# Fitting a nanobody to a bacterial stress-response barrel

A tryptophan sits on a helix at one side of this binding site, with a methionine and a histidine close by. From there, a largely hydrophobic surface runs across more helix and a loop to a strand. The target is a bacterial stress-response A/B barrel domain-containing protein, and the binder is a nanobody.

Target sequence: MMKHIFIGKTYQGKTEAELSAVVDILRNLPTIFPWLKAFSVEKTLDWSETQAVVLIAEFDSREDWERYMHDPEHLALGEKIKDIIDLSCMSVVQTIA

Starting nanobody: QLQLVESGGGLVQPGGSLRLSCEASGFTSDLYLEGWYRQAPGKQRELVAFIIYMNITNYADSVKGRFTISRDNAKNTVYLQMNSLRPEDTAIYYCAKKYFGYYVDSSSNRIYWGKGTPVTVSS

Computed backbone of the complex, before any changes:
């Protein structure tokens, strides 16, 4: 079981409505990628510390994780969120359980 | 061990062009976040351009329309084509690379920096 964690901070000055639009886009991912397990997308709570979205997904294997990361629909996500999420400083980490 | 070799810097007149290259040797991946930063004397290092594996590029406002970032995936090399250069572009240019999902040892999630290549734009 591989856990995938994405933390995407917004550019300065983005509103809650703009961040919620990103959350809506990312919450649609399980309908596109049915091999995603245990999926969540949430906004951070303390915006004075970090204004961001946090995406957590589980995969049965590293192969399934790589399948997701290389899928054309995953590759297309950047264009949908790049005006709100600062992709130059995103955190993308994996853990194994 | 990942090592970065930058090249293409130098002295150029205003309005001229330069192409910077940053070639990685050692471990490579097609899940990348790579970019160019610059630092002028007495100033903070600033992001110039970046490219990520999702085919997203972005640029600092001061260079939009003049600079183009690109990548040769087979060579694990990132380029910065700099056109219409201005004296304000004078700086040491640093390449930066990060690879996702590769953490076999202490190098995972690390941002790797080049040593910098100086660019001087003066008449």
């Amino acid at each position: 079981m591989m856990k995938h964690i994405f933390i995407g901070k917004t550019y300065q000055g983005k509103t809650e409505a703009e961040l919620s639009a990103v959350v809506d886009i990312l919450r649609n991912l399980p309908t596109i990628f049915p091999w995603l397990k245990a999926f969540s997308v949430e906004k951070t709570l303390d915006w004075s510390e970090t204004q961001a979205v946090v995406l957590i997904a589980e995969f049965d294997s590293r192969e399934d994780w790589e399948r997701y990361m290389h899928d054309p629909e995953h590759l297309a996500l950047g264009e949908k969120i790049k005006d709100i999420i600062d992709l130059s400083c995103m955190s993308v980490v994996q853990t194994i359980a | 061990q990942l090592q970065l070799v930058e090249s293409g810097g130098g002295l150029v007149q205003p309005g001229g062009s330069l192409r910077l290259s940053c070639e990685a040797s050692g471990f490579t991946s097609d899940l990348y976040l790579e970019g160019w930063y610059r630092q002028a004397p007495g100033k903070q290092r600033e992001l110039v351009a970046f490219i990520i594996y999702m085919n997203i590029t972005n640029y600092a406002d001061s260079v939009k329309g003049r600079f183009t970032i690109s990548r040769d995936n087979a060579k694990n090399t990132v380029y910065l084509q700099m056109n219409s250069l201005r004296p304000e572009d004078t700086a040491i240019y640093y390449c930066a690379k990060k690879y996702f999902g590769y953490y076999v040892d202490s190098s995972s999630n690390r941002i790797y920096w080049g040593k910098g290549t100086p660019v001087t734009v003066s008449s």

All structures and outcomes here are computed predictions, and none has been measured. Numbering runs sequentially along each chain and follows no antibody scheme. Each round makes replacements in the template, the best nanobody so far.

## CDR2 and the helical face

Round 1 tries F50->H/Y53->D. The nanobody's F50 rests on target L87 and S88, while Y53 lies against target M69, H74 and L75 and hydrogen-bonds to H74. The variant ranks far lower, with no reliable placement on the target. Smaller, polar side chains probably cover these hydrophobic patches poorly.

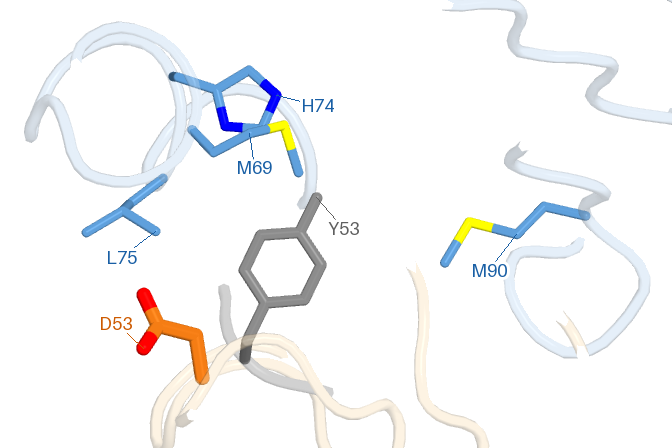
Y53->D, with the old side chain in gray, the new one in orange, and target M69, H74, L75 and M90 in blue. Dashes in these pictures mark polar contacts in a single prediction; the text goes by what most predictions agree on, which may be fewer bonds.

Round 2, Y53->V/F100->V, changes the same tyrosine and a CDR3 phenylalanine that touches target M90 and V92. It also ranks far lower, and its binding position is uncertain. Valine is hydrophobic too, which suggests that size or shape matters in at least one of these spots.

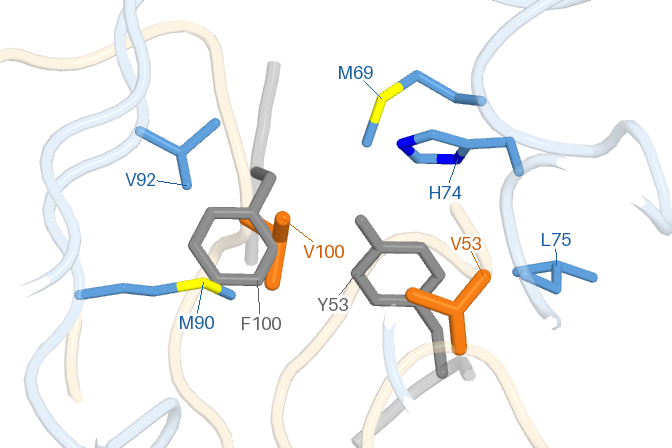
Y53->V/F100->V with target M69, H74, L75, M90 and V92.

In round 3 the replacements are I56->V/N58->D. I56 contacts target G78, E79, K82 and L87, and N58 hydrogen-bonds to target Y11. The design ranks higher and becomes the template. Both new residues keep the same partners, so contacts do not explain the gain, though aspartate might suit the positive charge of nearby target K82.

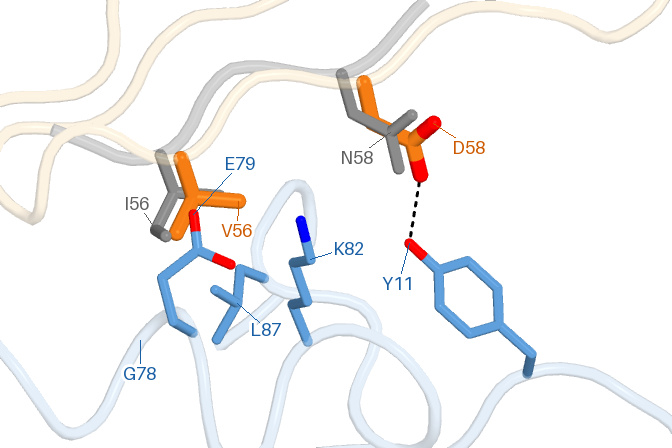
I56->V/N58->D with target Y11, G78, E79, K82 and L87.

## Around the target's tryptophan

Round 4 brings L31->H/Y103->R. L31, in CDR1, sits against target W65, M69 and H70, and Y103, in CDR3, also leans on W65. The result ranks far lower. Histidine keeps the leucine's partners, but arginine finds no lasting contact. Lost aromatic packing on W65 could be responsible, as could the added polarity at position 31.

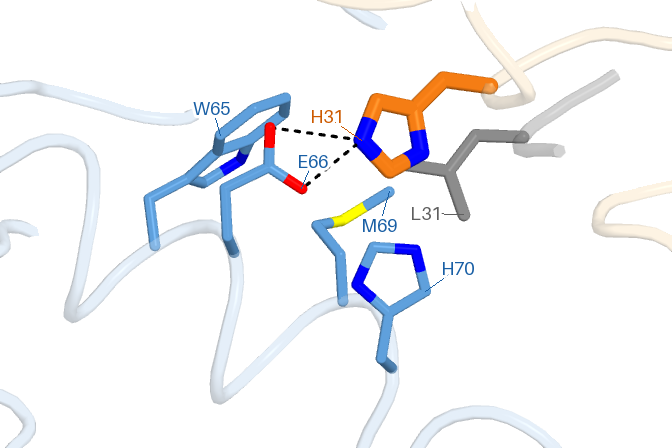
L31->H beside target W65, E66, M69 and H70.

Round 5 combines V56->S/G101->K. V56 touches target G78, E79, K82 and L87, while G101 just grazes target W65 and Q94. This design ranks far lower and has no dependable pose. Serine may give up useful hydrophobic contact, or lysine may not fit where glycine does.

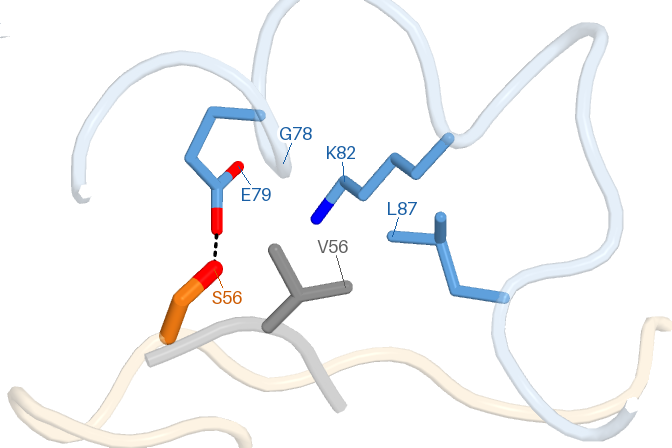
V56->S beside target G78, E79, K82 and L87.

## From the helices to the loop and strand

Round 6 is Y53->L/S108->I, pairing the tyrosine on target M69, H74 and L75 with a CDR3 serine that brushes target V92, V93 and Q94. It ranks far lower, and no clear complex emerges. Leucine may be a poor substitute for a flat ring, although isoleucine could also crowd the strand.

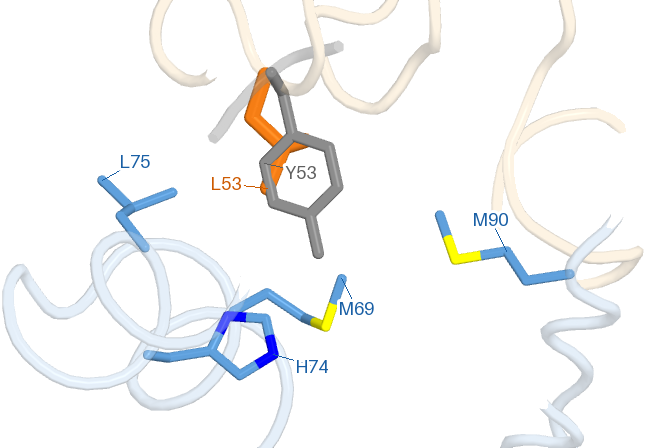
Y53->L with target M69, H74, L75 and M90.

Round 7 makes I52->L/V56->Q. Both original residues touch target L87, and V56 also meets G78, E79 and K82. The variant ranks far lower and cannot be placed with confidence. A long, polar glutamine plausibly fits badly so close to the helix, but its effect is not separated from the leucine's.

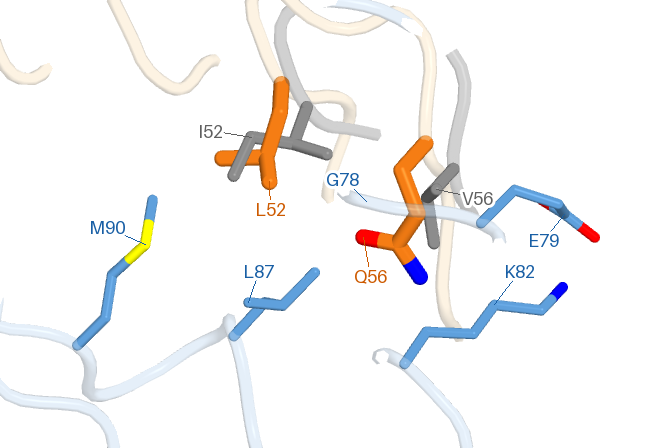
I52->L/V56->Q with target G78, E79, K82, L87 and M90.

With F50->N/S108->M, round 8 changes the ring on target L87 and S88 and the serine at the edge of the target's strand. Again the design ranks far lower, its position unresolved. Both polar replacements tried at position 50 accompany steep drops, hinting that L87 needs hydrophobic cover.

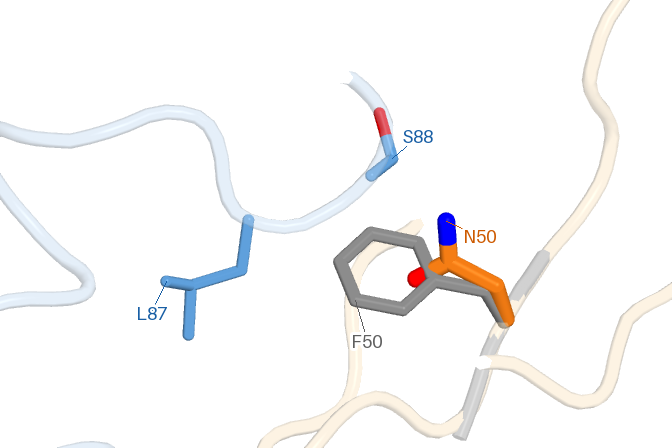
F50->N beside target L87 and S88, with the variant laid onto the earlier design's pose.

Round 9 tries Y53->G/F100->L, replacing the ring on target M69, H74 and L75 and the ring on target M90 and V92. It ranks far lower, and the nanobody shifts. G53 makes no stable contact, while L100 touches M90 and forms a backbone hydrogen bond to target Q94.

Elsewhere, the nanobody's T57 gains a backbone hydrogen bond to target K82, but M54 leaves target L75 and G78, and V56 leaves target L87. The new bonds apparently cannot make up for the lost packing.

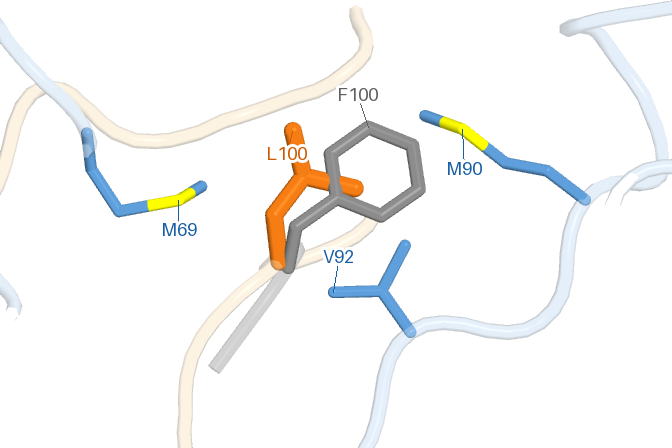
F100->L with target M69, M90 and V92.

In round 10, Y53->V/N109->G changes that helix-facing tyrosine along with an asparagine that hydrogen-bonds to the backbone of target V92. The pair ranks far lower and yields no trustworthy pose. Valine probably lacks the ring's reach, and glycine may loosen CDR3.

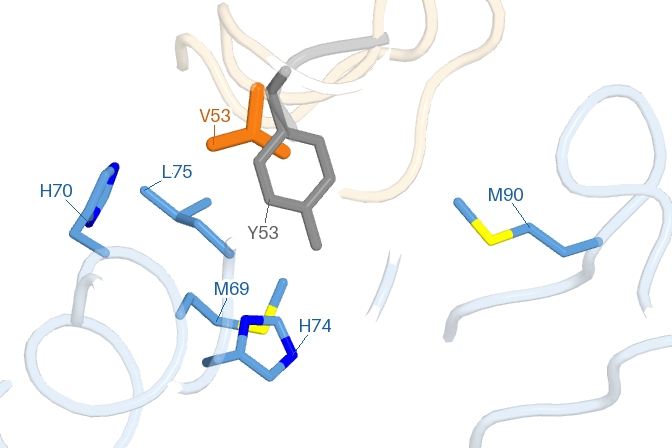
Y53->V among target M69, H70, H74, L75 and M90.

Round 11 introduces L31->I/Y53->D. Both original residues touch target M69, with L31 also on W65 and H70, and Y53 on H74 and L75. The design ranks far lower, with no settled placement. Every variant lacking Y53 has dropped sharply, which points to a role for its ring, although each carries a second replacement.

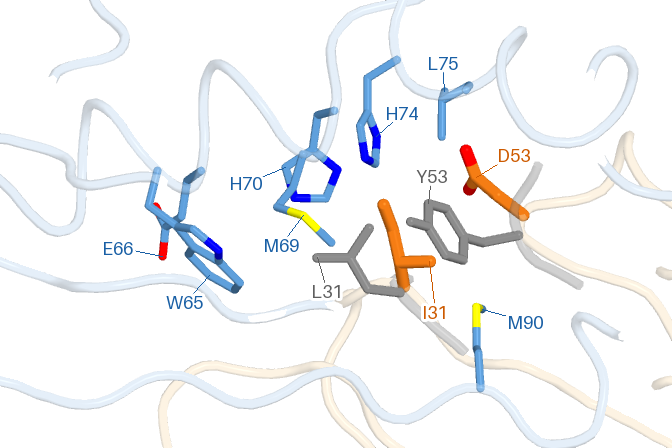
L31->I/Y53->D with target W65, M69, H70, H74 and L75 among the residues drawn.

Round 12 tests I52->L/R110->E. I52 rests on target L87, and R110 has no regular partner on the target. The variant ranks lower. L52 reaches both L87 and M90, but the nanobody's V56 loses L87. Either that rearrangement or the charge reversal in CDR3 could account for the decline.

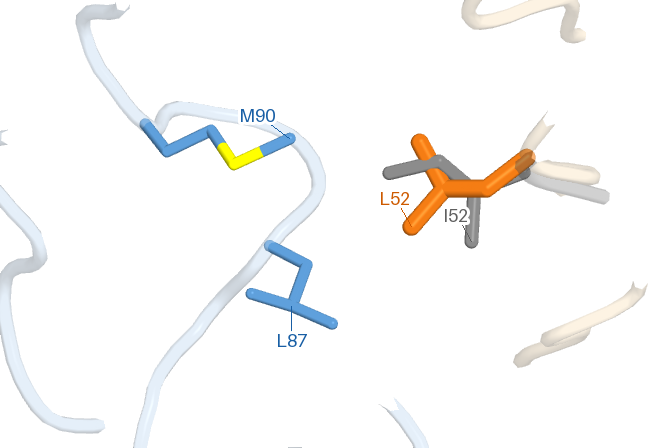
I52->L beside target L87 and M90.

## CDR1 and CDR3

Round 13 makes D30->L/L31->R. D30 hydrogen-bonds to target H70, and L31 nestles against target W65, M69 and H70. The result ranks far lower, and its docking is uncertain. Leucine cannot make a side-chain hydrogen bond, and arginine brings charge to a mostly hydrophobic patch, so both may contribute.

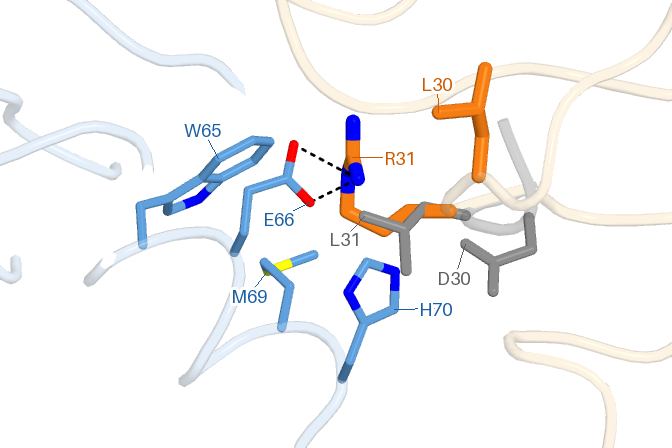
D30->L/L31->R with target W65, E66, M69 and H70.

In round 14, F100->Q/G101->E replaces the ring on target M90 and V92 and the glycine that skims W65 and Q94. This ranks far lower, with no convincing bound arrangement. Glutamine is likely a poor match for the two hydrophobic residues, and glutamate may restrict how the loop bends.

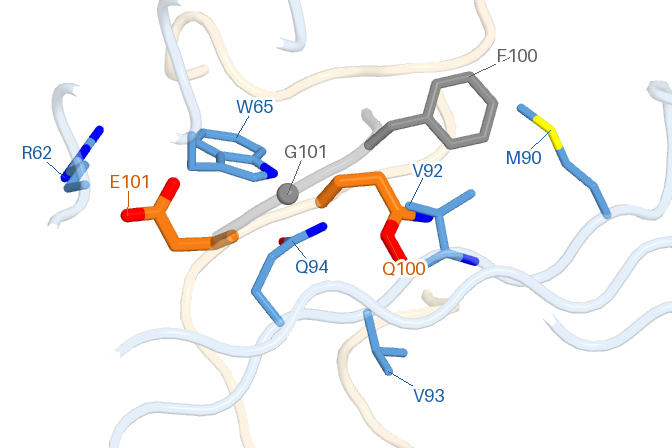
F100->Q/G101->E with target R62, W65, M90, V92, V93 and Q94.

Round 15, Y32->S/V104->D, changes two residues that make no consistent contact with the target. The design ranks higher and becomes the template. Neither new side chain holds the target either, but the nanobody's M54 now touches target M90, F100 makes a backbone hydrogen bond to target Q94, and N109 meets target S91. The benefit seems indirect, perhaps arising from how the loops settle.

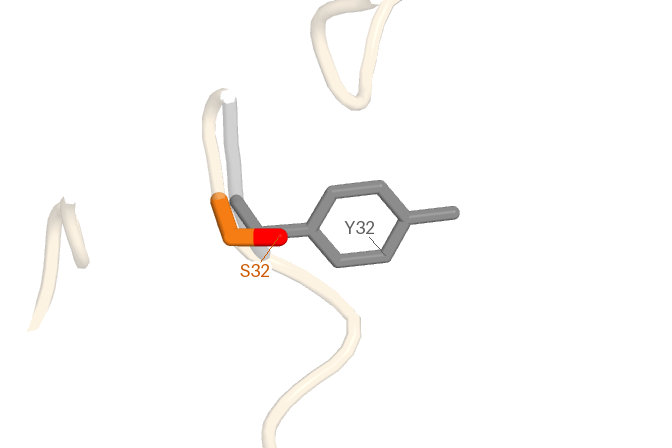
Y32->S, with no target residue near enough to be drawn.

## Around the target's M90

Round 16 tries F100->I/S108->Y. In this template, F100 covers target M90 and V92 and has its backbone bond to Q94, while S108 hydrogen-bonds to the backbone of V92. The variant ranks far lower. I100 keeps M90 and V92, and Y108 lies against target V93, but both hydrogen bonds disappear.

In CDR2, D58 picks up a hydrogen bond to target Y11, yet I52 loses target M90 and M54 loses L87 and M90. The cost may therefore be spread across both loops.

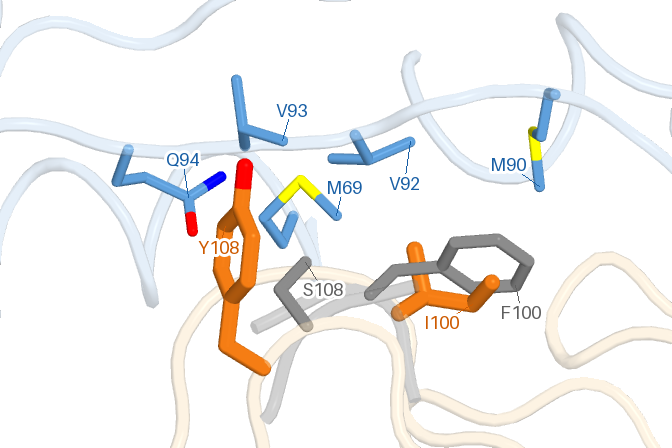
F100->I/S108->Y with target M69, M90, V92, V93 and Q94.

Round 17 applies I52->L/F100->L. I52 now touches target L87 and M90, and F100 engages M90, V92 and Q94. The design ranks far lower, even though both leucines keep those contacts. The nanobody's T57 gains a backbone hydrogen bond to target K82 and S108 meets target V93, while M54 comes away from target G78, L87 and M90. As with the other F100 replacements, the ring's shape may matter more than its set of neighbours reveals.

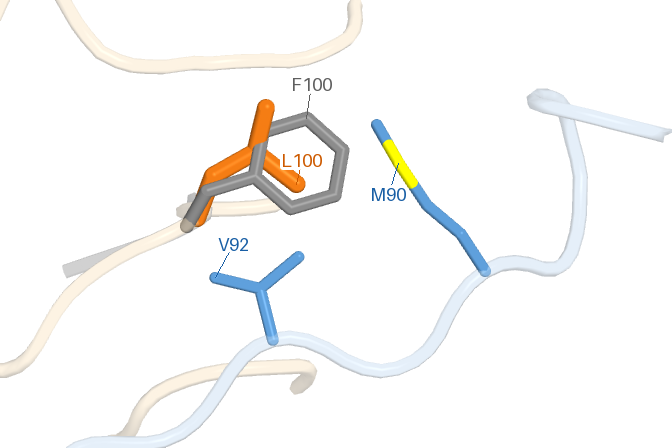
F100->L beside target M90 and V92.

Round 18 makes I52->L/M54->E. Both original residues touch target L87 and M90, and M54 also reaches L75 and G78. The design ranks higher and becomes the template. L52 keeps both partners, E54 has no persistent contact, and the nanobody shifts. Its N55 now rests on target L75 and A76, and V56 gains A76 while leaving K82. Y53 loses target M69 and its hydrogen bond to H74.

Glutamate may prefer solvent and let CDR2 reseat along the helix, but neither replacement is tested alone.

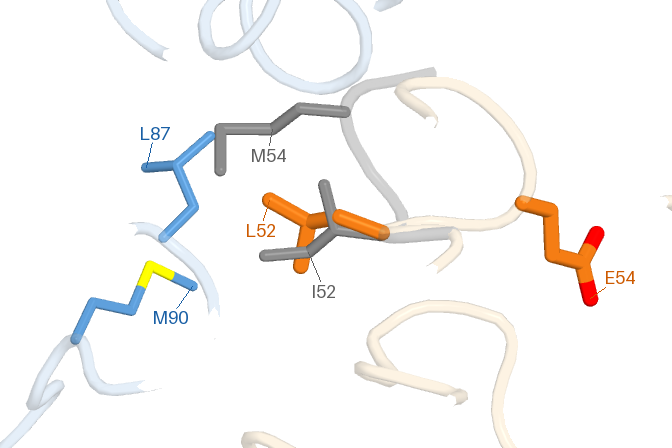
I52->L/M54->E beside target L87 and M90, with the old binder laid onto the new pose.

## The whole interface

The round 18 design is the best overall and ranks far higher than the start. It carries Y32->S/I52->L/M54->E/I56->V/N58->D/V104->D, and its interface is predicted with confidence.

Final nanobody: QLQLVESGGGLVQPGGSLRLSCEASGFTSDLSLEGWYRQAPGKQRELVAFILYENVTDYADSVKGRFTISRDNAKNTVYLQMNSLRPEDTAIYYCAKKYFGYYDDSSSNRIYWGKGTPVTVSS

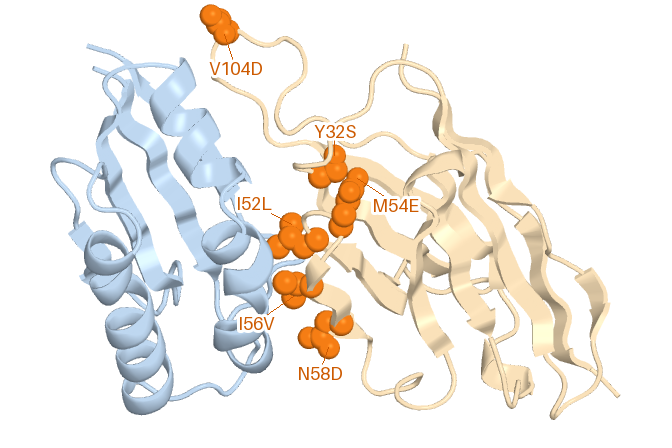
The final complex, with the target in pale blue, the binder in pale orange, and side chains that differ from the start as orange spheres.

The predictions favor aromatic rings at three nanobody positions: F50 on target L87 and S88, Y53 on H74 and L75, and F100 on M90 and V92. Y53's ring seems more important than its hydrogen bond, which the best design lacks. Aliphatic side chains fill in around them, with L31 on target W65, M69 and H70, leucine or isoleucine at position 52 on L87 and M90, and a compact V56 against the helix near G78.

Hydrogen bonds link the nanobody's D30 to target H70, N109 to the V92 backbone, and the backbones of G101 and Y103 to target Q94. CDR3 also lays Y102 against target M2, R62 and W65, and Y103 against M2, Q94 and I96. Its D104 and D105 form modelled salt bridges with target R62.

Each gain includes a new acidic residue, at position 58, 104 or 54, but placement appears to matter. The R110->E variant ranks lower, and D58 ends up near the like charge of target D83 as well as against K82. Because replacements always come in pairs, these preferences remain inferences. The predictions argue most strongly against shrinking the three rings, putting polar side chains at positions 31 or 56, and replacing G101 with a large, charged residue.